Biochemist: The target is a DUF5680 domain-containing protein from Betaproteobacteria.

Target sequence: MTLLASSEFARFLKAAKQATYAGQNDAASVAPLLPGSKQLEFAEGDFFYRDVYVGMCRFVGQEIVYLSGKPVWSMSYSGGLLPDTPQAAAKVIYAFLRTALRALPAAFPVRGPASFEVGSYRYVCQYSGCLGAFQGHEIISGTGFPVYELHFSGGLLA

Starting minibinder: QYPDLGDMSFEELKERAEKMIKKVEEMIEQGASSDPAQNAEIQELLSELMVLLLHMGAQADQNADDEDRAQIAQLTEAYRRILDRWRQQ

Folding the sequences together gives this model.
């Protein structure tokens, strides 16, 4: 099925990412199905996106895209602040992360671009594969210190 | 006892970082890392310093202020030297 590899799917995924975690407010937040979790949703046409995660400074979660009610794509992730990164720094680090994620590439709208730098902060993302099957890792350095990491993997659901 | 960093000017943040760097340098030089209570205080100061430097970087970047970025680089280098000295104790 080529529909999920089409520009329509990639455009939807980019829109969903920008409306949810990369967004500047909680407009996409809904009552979570899992106790203690947070849940973000976005819908457009026959596509539906859900992101569910637990934790704050360190977290684990999953994004799922549905087409006409059937789960067709997913990404799982885990990461957060590095052990030596004080939790009090979370606000500034995650503000930078959202800015980097808003610059996500249209052809692979899973995380941020290969690199993104604003003054004292640098984001890098490396991945292998394609939207159908991928794995990757992102890192943020702030003022020359590594402060954040996240691993992700996913693809089309058979 | 951490004030709201969002309300502090860059000069106020810088002065605070400089005072904390000097305090930690003095504590290490006096052998304070050998005492568990004083070593815990050094750890708290180093943690607060990292938060302060990260916040200063974000503020300077938001204001696109290259002079402030250069001052942060100097403070960060001083912080790294203190951290290295402390870890070698």
């Amino acid at each position: 099925m080529t529909l999920l590899a089409s520009s329509e799917f990639a455009r939807f995924l980019k829109a969903a990412k920008q409306a949810t975690y990369a967004g500047q407010n909680d407009a996409a937040s809904v009552a979570p199905l899992l106790p203690g979790s947070k849940q973000l949703e976005f819908a457009e046409g026959d596509f539906f996106y859900r992101d569910v995660y637990v934790g704050m400074c360190r977290f684990v979660g999953q994004e799922i895209v549905y087409l006409s009610g059937k789960p067709v794509w997913s990404m799982s992730y885990s990461g957060g602040l590095l052990p030596d990164t004080p939790q009090a720094a979370a606000k500034v680090i995650y503000a930078f992360l959202r800015t980097a994620l808003r610059a996500l590439p249209a052809a692979f709208p899973v995380r941020g671009p290969a690199s993104f730098e604003v003054g004292s902060y640098r984001y890098v993302c490396q991945y292998s594969g394609c939207l159908g099957a991928f794995q990757g890792h992102e890192i943020i350095s702030g003022t020359g210190f590594p402060v954040y990491e996240l691993h992700f993997s996913g693809g089309l659901l058979a | 006892q951490y004030p709201d960093l969002g309300d502090m000017s860059f000069e106020e943040l810088k002065e605070r970082a400089e005072k904390m760097i000097k305090k930690v340098e003095e504590m290490i030089e006096q052998g304070a890392s050998s005492d568990p209570a004083q070593n815990a205080e050094i750890q708290e100061l180093l943690s607060e310093l990292m938060v302060l430097l990260l916040h200063m970087g974000a503020q300077a970047d938001q204001n696109a202020d290259d002079e402030d970025r250069a001052q942060i680089a100097q403070l960060t280098e001083a912080y790294r030297r203190i951290l290295d000295r402390w870890r070698q104790q």

Structural biologist: All structures and binding changes here are computed predictions, not measurements.

Biochemist: How does the binder fare with p.Ser47Val in helix 2 and p.Arg80Gln in helix 3?

Structural biologist: It scores far below the starting design, our incumbent, and cannot be placed reliably on the target. Ser47 only grazes target Pro86, whereas Arg80 hydrogen-bonds to the target's Gly144 backbone and rests on Phe145. Glutamine may be too short to do the same, though either substitution could be responsible.

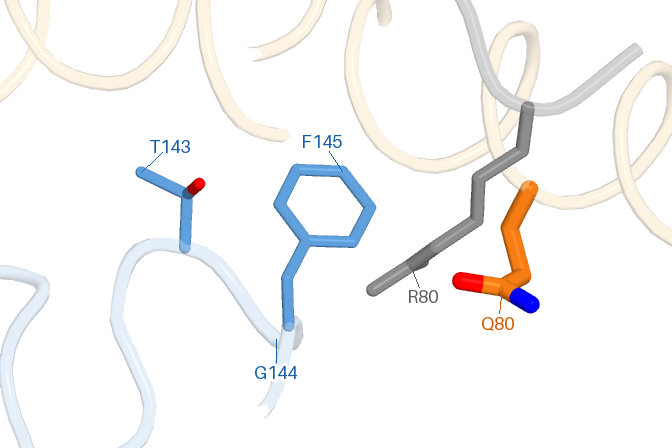
The p.Arg80Gln site beside target Gly144 and Phe145, with the old side chain gray, the new one orange and target residues blue. Only one of the repeated predictions is pictured each time, with dashes for its possible hydrogen bonds; the text counts only contacts that most of the models share.

Biochemist: What about p.Leu54Tyr in helix 2 with p.Asp61Tyr in the following loop?

Structural biologist: The pair is predicted to impair binding severely, leaving no dependable pose. Leu54 nestles against target Tyr121, Gly142 and Val147, while Asp61 hydrogen-bonds to the target's Ser120 backbone. An aromatic ring may be too bulky at either site.

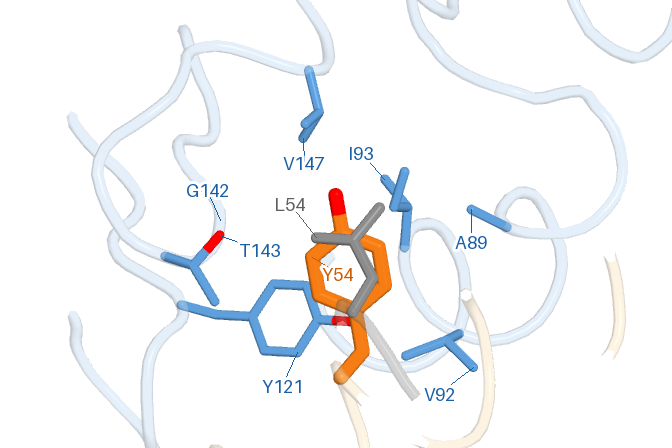
The p.Leu54Tyr site among target Tyr121, Gly142 and Val147.

Biochemist: And p.Ala58Leu in helix 2 with p.Arg69Glu in helix 3?

Structural biologist: This candidate is predicted to bind much more weakly, in an uncertain orientation. In the incumbent, Ala58 meets target Val92 and Arg69 meets target Gly119. Leucine might crowd the first contact, or the charge reversal might be unfavorable.

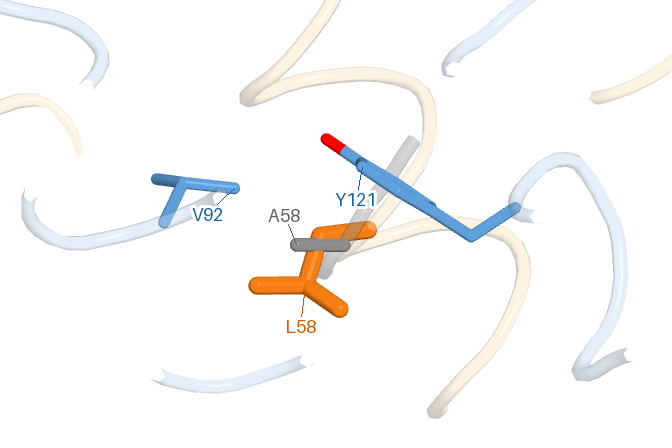
The p.Ala58Leu site near target Val92 and Tyr121.

Biochemist: Suppose p.Leu54Met joins p.Arg69Glu, p.Ile72Asn and p.Arg80Ile in helix 3?

Structural biologist: Together they score far below the incumbent, with no convincing complex. They alter the Leu54 packing, remove Arg80's hydrogen-bonding group and put a polar residue where Ile72 brushes target Thr143. Their effects cannot be separated.

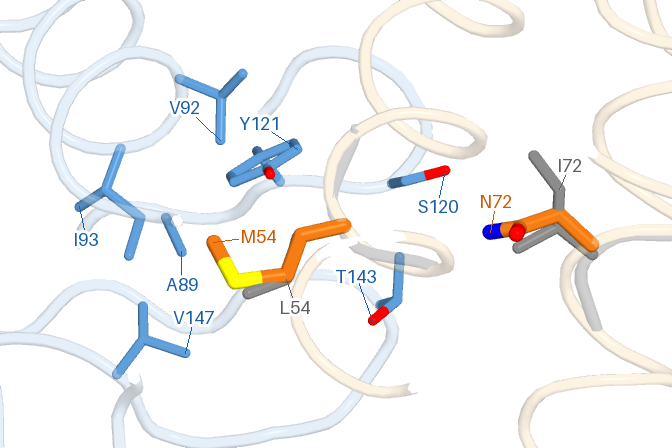
Substitutions p.Leu54Met and p.Ile72Asn, overlaid on the incumbent's pose near target Tyr121, Thr143 and Val147.

Biochemist: What do p.Asp61Glu and p.Arg80Glu do?

Structural biologist: They are predicted to be highly damaging, and the binder's placement becomes unclear. Both original residues hydrogen-bond to the target's backbone. Glutamate lengthens the first and, at the second, cannot donate a hydrogen bond as arginine does.

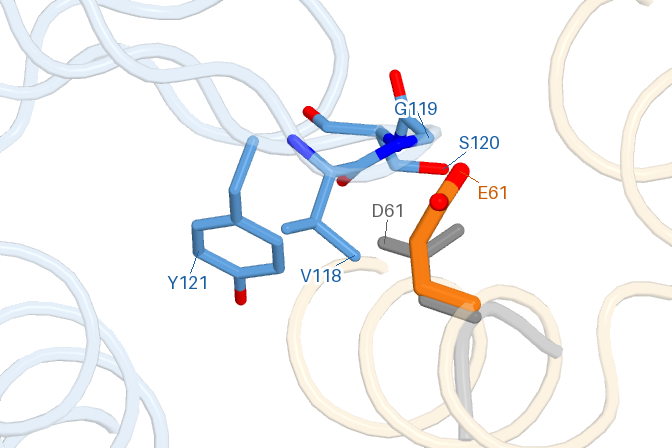
Substitution p.Asp61Glu, overlaid on the incumbent's pose near target Gly119 and Ser120.

Biochemist: How about p.Ser33Ala in a loop and p.Met50Leu in helix 2?

Structural biologist: They are predicted to be tolerated, scoring about level with the incumbent, which stays. Position 33 has no lasting target contact, and Leu50 covers target Pro86 and Phe145 as methionine does. Either hydrophobic side chain apparently serves.

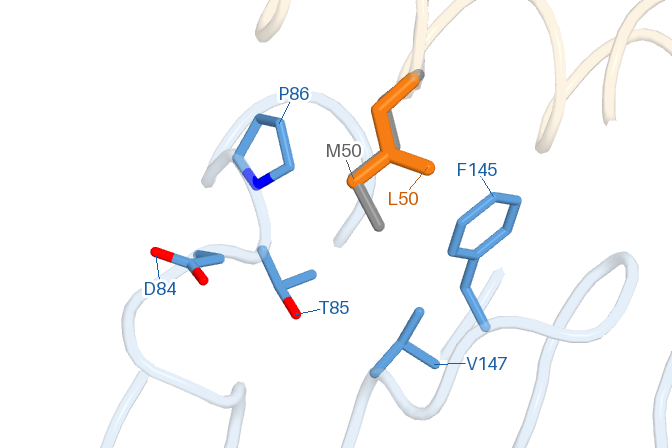
The p.Met50Leu site beside target Pro86 and Phe145.

Biochemist: What happens with p.Leu53Gln and p.His55Met in helix 2, plus p.Tyr79Trp and p.Arg80Ser in helix 3?

Structural biologist: The candidate scores far below the incumbent and lacks a trustworthy pose. Leu53 and His55 originally just skim target Thr143 and Val92, while Tyr79 and Arg80 both lean on target Phe145. Disturbing the packing around that ring is one possible cause.

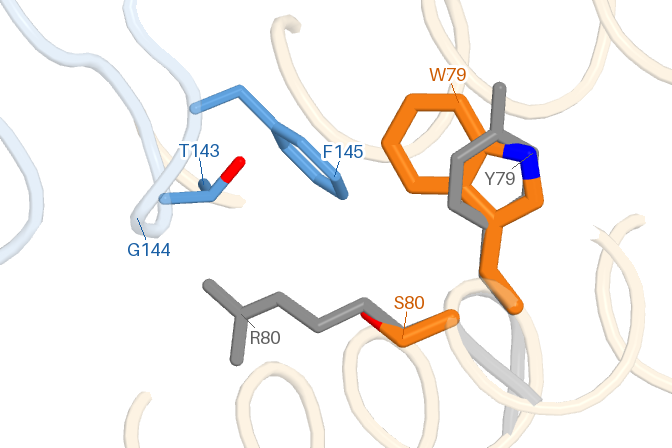
Substitutions p.Arg80Ser and p.Tyr79Trp, overlaid on the incumbent's pose near target Gly144 and Phe145.

Biochemist: And p.Gly57Tyr in helix 2, with p.Arg69Glu, p.Tyr79Glu and p.Arg87Gln in helix 3?

Structural biologist: This set is predicted to impair binding, with the docking unresolved. It gives up Arg87's salt bridge to target Asp84 and Tyr79's ring against target Phe145. It also adds bulk where Gly57 lies close to target Ser120 and Tyr121. Any of these could contribute.

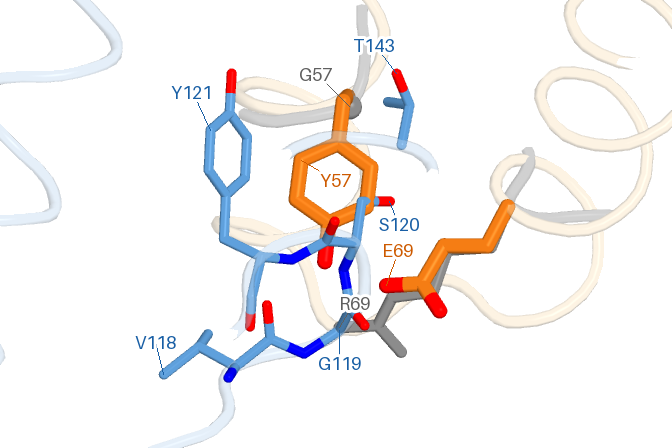
Substitutions p.Gly57Tyr and p.Arg69Glu, overlaid on the incumbent's pose near target Gly119, Ser120 and Tyr121.

Biochemist: What does p.Val51Ala in helix 2 do alone?

Structural biologist: It is predicted to improve binding greatly, and this candidate becomes the incumbent. Alanine keeps valine's contacts with target Pro86 and Ala88, and its smaller size may let the helix settle better. Binder Leu53 now reaches target Phe145, Leu54 trades packing on target Tyr121 for Ala89, and Asp4 forms a salt bridge with target Lys91. Binder Arg69 leaves target Gly119, so that contact seems dispensable.

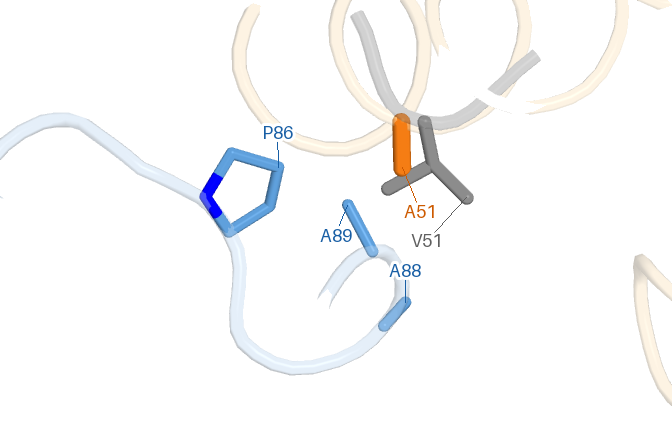
The p.Val51Ala site beside target Pro86, Ala88 and Ala89.

Biochemist: On that background, what of p.Asp61Glu with p.Thr76Ser in helix 3?

Structural biologist: The candidate is predicted to bind more weakly. Glu61 loses aspartate's hydrogen bonds to target Ser120, and Ser76, lacking threonine's methyl group, hardly reaches target Phe145. The binder's Asp4 salt bridge and Arg80 hydrogen bond also disappear, suggesting a wider shift.

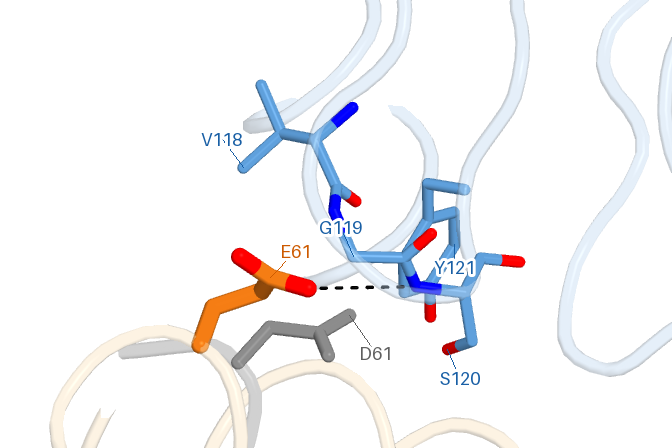
The p.Asp61Glu site near target Val118, Gly119 and Ser120.

Biochemist: How do p.Tyr2Leu in the N-terminal loop and p.His55Tyr fare?

Structural biologist: They score above the incumbent, and both carry forward. Position 2 makes no persistent target contact. Tyr55, like histidine, hydrogen-bonds to the target's Ala88 backbone and lies against Val92, so the contacts do not explain the gain.

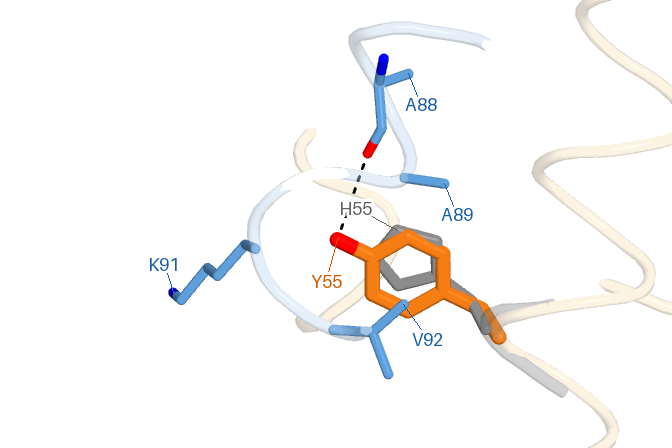
The p.His55Tyr site beside target Ala88 and Val92.

Biochemist: And p.Arg80Leu by itself?

Structural biologist: It is predicted to be severely damaging, with no reliable complex. Leucine's side chain cannot replace arginine's hydrogen bond to the target's Gly144 backbone. This isolates position 80 and suggests that losing arginine also hurts the earlier combinations.

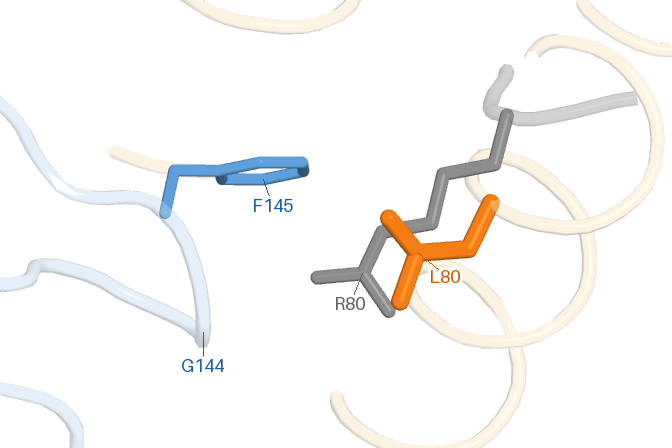
The p.Arg80Leu site beside target Gly144 and Phe145.

Biochemist: What about p.Gly6Asp and p.Asp7Lys in the N-terminal loop, with p.Leu53Ile and p.Asp61Lys?

Structural biologist: This candidate is predicted to bind more tightly and takes over as incumbent. Asp6 replaces Asp4 as the salt-bridge partner of target Lys91, while Lys7 has no steady target contact. Ile53 packs against target Thr143 and Phe145, though the backbone hydrogen bond to Thr143 goes. Lys61 gives up the bonds to target Ser120, and Tyr55 its bond to target Ala88. New packing, including binder Ala58 on target Val92 and binder Ile72 on target Thr143, may outweigh those losses, but no single substitution can take the credit.

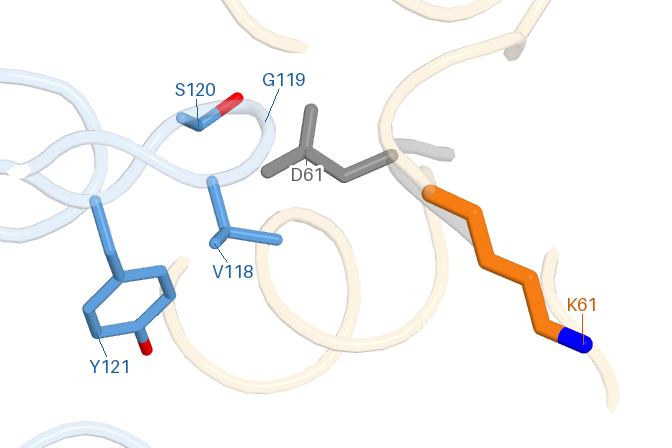
The p.Asp61Lys site near target Gly119 and Ser120.

Biochemist: What comes of p.Leu54Phe, p.Lys61Glu, p.Thr76Asp and p.Arg80Ala?

Structural biologist: They score far below the incumbent, and no clear pose emerges. Losing Arg80 could suffice. Phenylalanine may also crowd Leu54's niche, and Asp76 brings a charge to a position facing the target's hydrophobic Phe145.

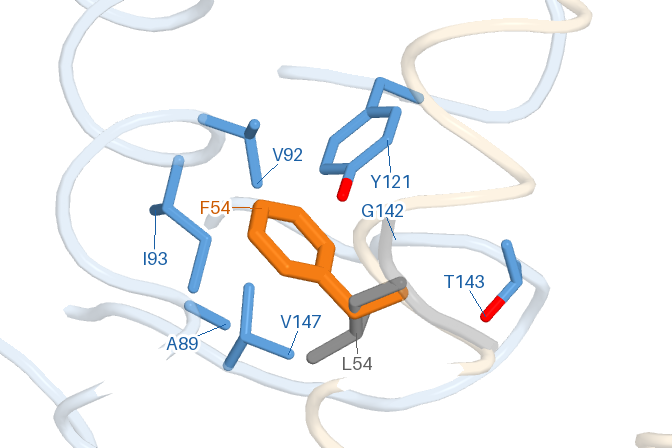
Substitution p.Leu54Phe, overlaid on the incumbent's pose among target Ala89, Tyr121, Gly142 and Val147.

Biochemist: And p.Asp6Glu, p.Ile53Ser and p.Gly57Tyr, with p.Gln62Leu in the loop after helix 2?

Structural biologist: These are predicted to impair binding greatly, leaving the arrangement in doubt. Serine lacks Ile53's hydrophobic bulk against target Thr143 and Phe145, and tyrosine may again lack room at position 57. Lengthening Asp6 or changing Gln62, which just grazes target Gly119, could also matter.

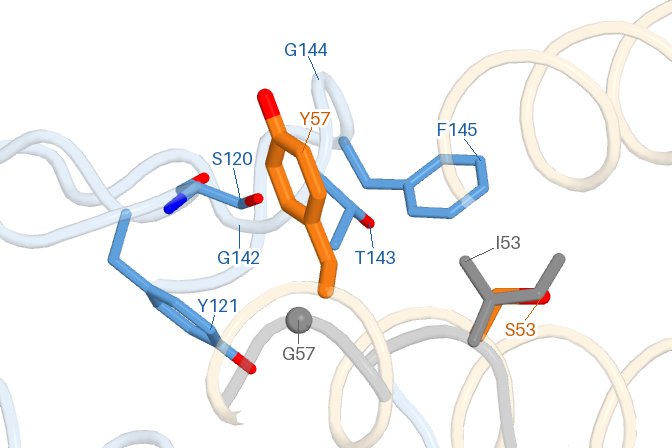
Substitutions p.Gly57Tyr and p.Ile53Ser, overlaid on the incumbent's pose near target Tyr121, Thr143 and Phe145.

Biochemist: How about p.Leu49Ile in helix 2 and p.Ala73Lys in helix 3?

Structural biologist: Predicted binding is essentially unchanged, and the incumbent stays. Neither position engages the target consistently, before or after.

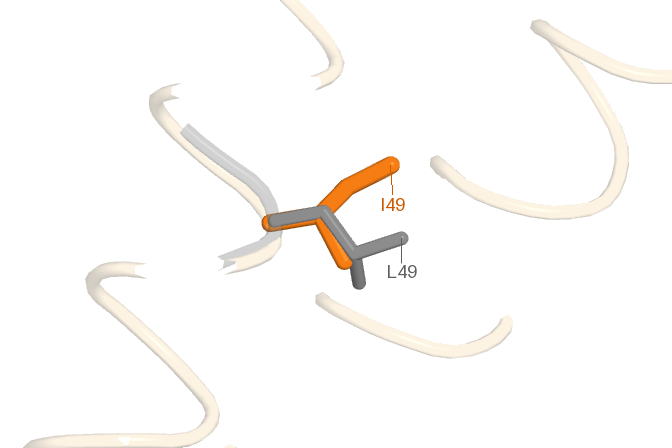
The p.Leu49Ile site, with no target residue close enough to draw.

Biochemist: What does p.Ser47Asn do?

Structural biologist: It scores below the incumbent and is not kept. Asparagine presses against target Pro86, which serine only brushes. Burying a polar amide there may cost more than the extra contact returns.

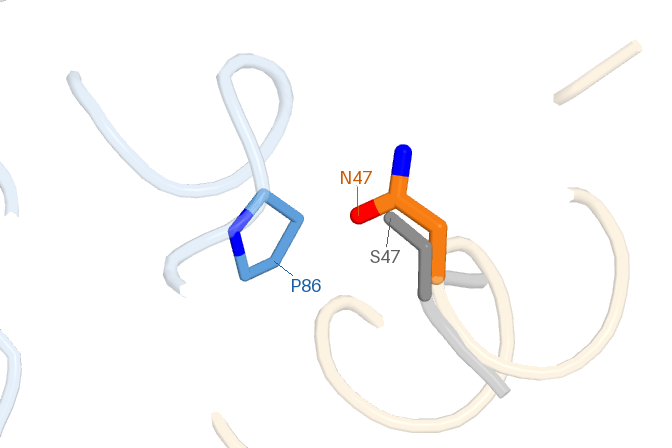
The p.Ser47Asn site beside target Pro86.

Biochemist: Which design is best overall?

Structural biologist: The incumbent, carrying p.Tyr2Leu, p.Gly6Asp, p.Asp7Lys, p.Val51Ala, p.Leu53Ile, p.His55Tyr and p.Asp61Lys. It scores far above the start, with a confidently predicted interface.

Final sequence: QLPDLDKMSFEELKERAEKMIKKVEEMIEQGASSDPAQNAEIQELLSELMALILYMGAQAKQNADDEDRAQIAQLTEAYRRILDRWRQQ

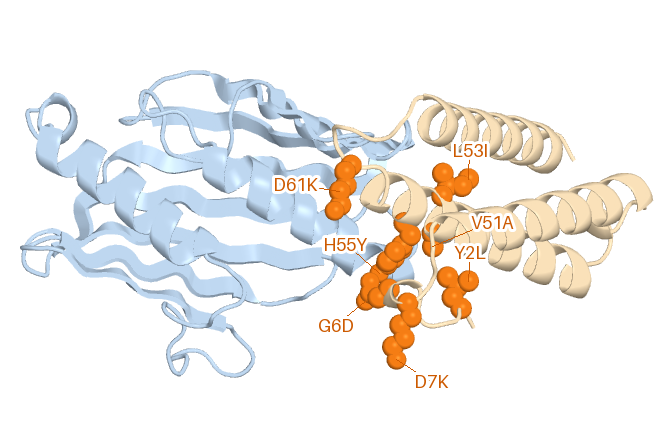
The final complex, with the target pale blue, the binder pale orange and side chains that differ from the start as orange spheres.

Biochemist: So what does this target want from a binder?

Structural biologist: The predictions favor a largely hydrophobic face on helix 2. That means methionine or leucine at 50 against target Pro86 and Phe145, Ile53 against target Thr143 and Phe145, Leu54 among target Pro86, Ala89, Gly142 and Val147, and Tyr55 and Ala58 on target Val92. Small side chains seem to suit positions 47 and 51 beside target Pro86, with Ala51 the clearest single gain.

On helix 3, they favor Thr76 and Tyr79 around target Phe145, and especially Arg80 bonding to the target's Gly144 backbone. Salt bridges from binder Asp6 to target Lys91 and binder Arg87 to target Asp84 complete the interface.

They disfavor replacing Arg80 or placing asparagine at 47. Less certainly, since the evidence comes from combined substitutions, they disfavor aromatic rings at 54 or 57, extra bulk at 58, polar residues at 53, and acidic residues at 69, 76 or 79.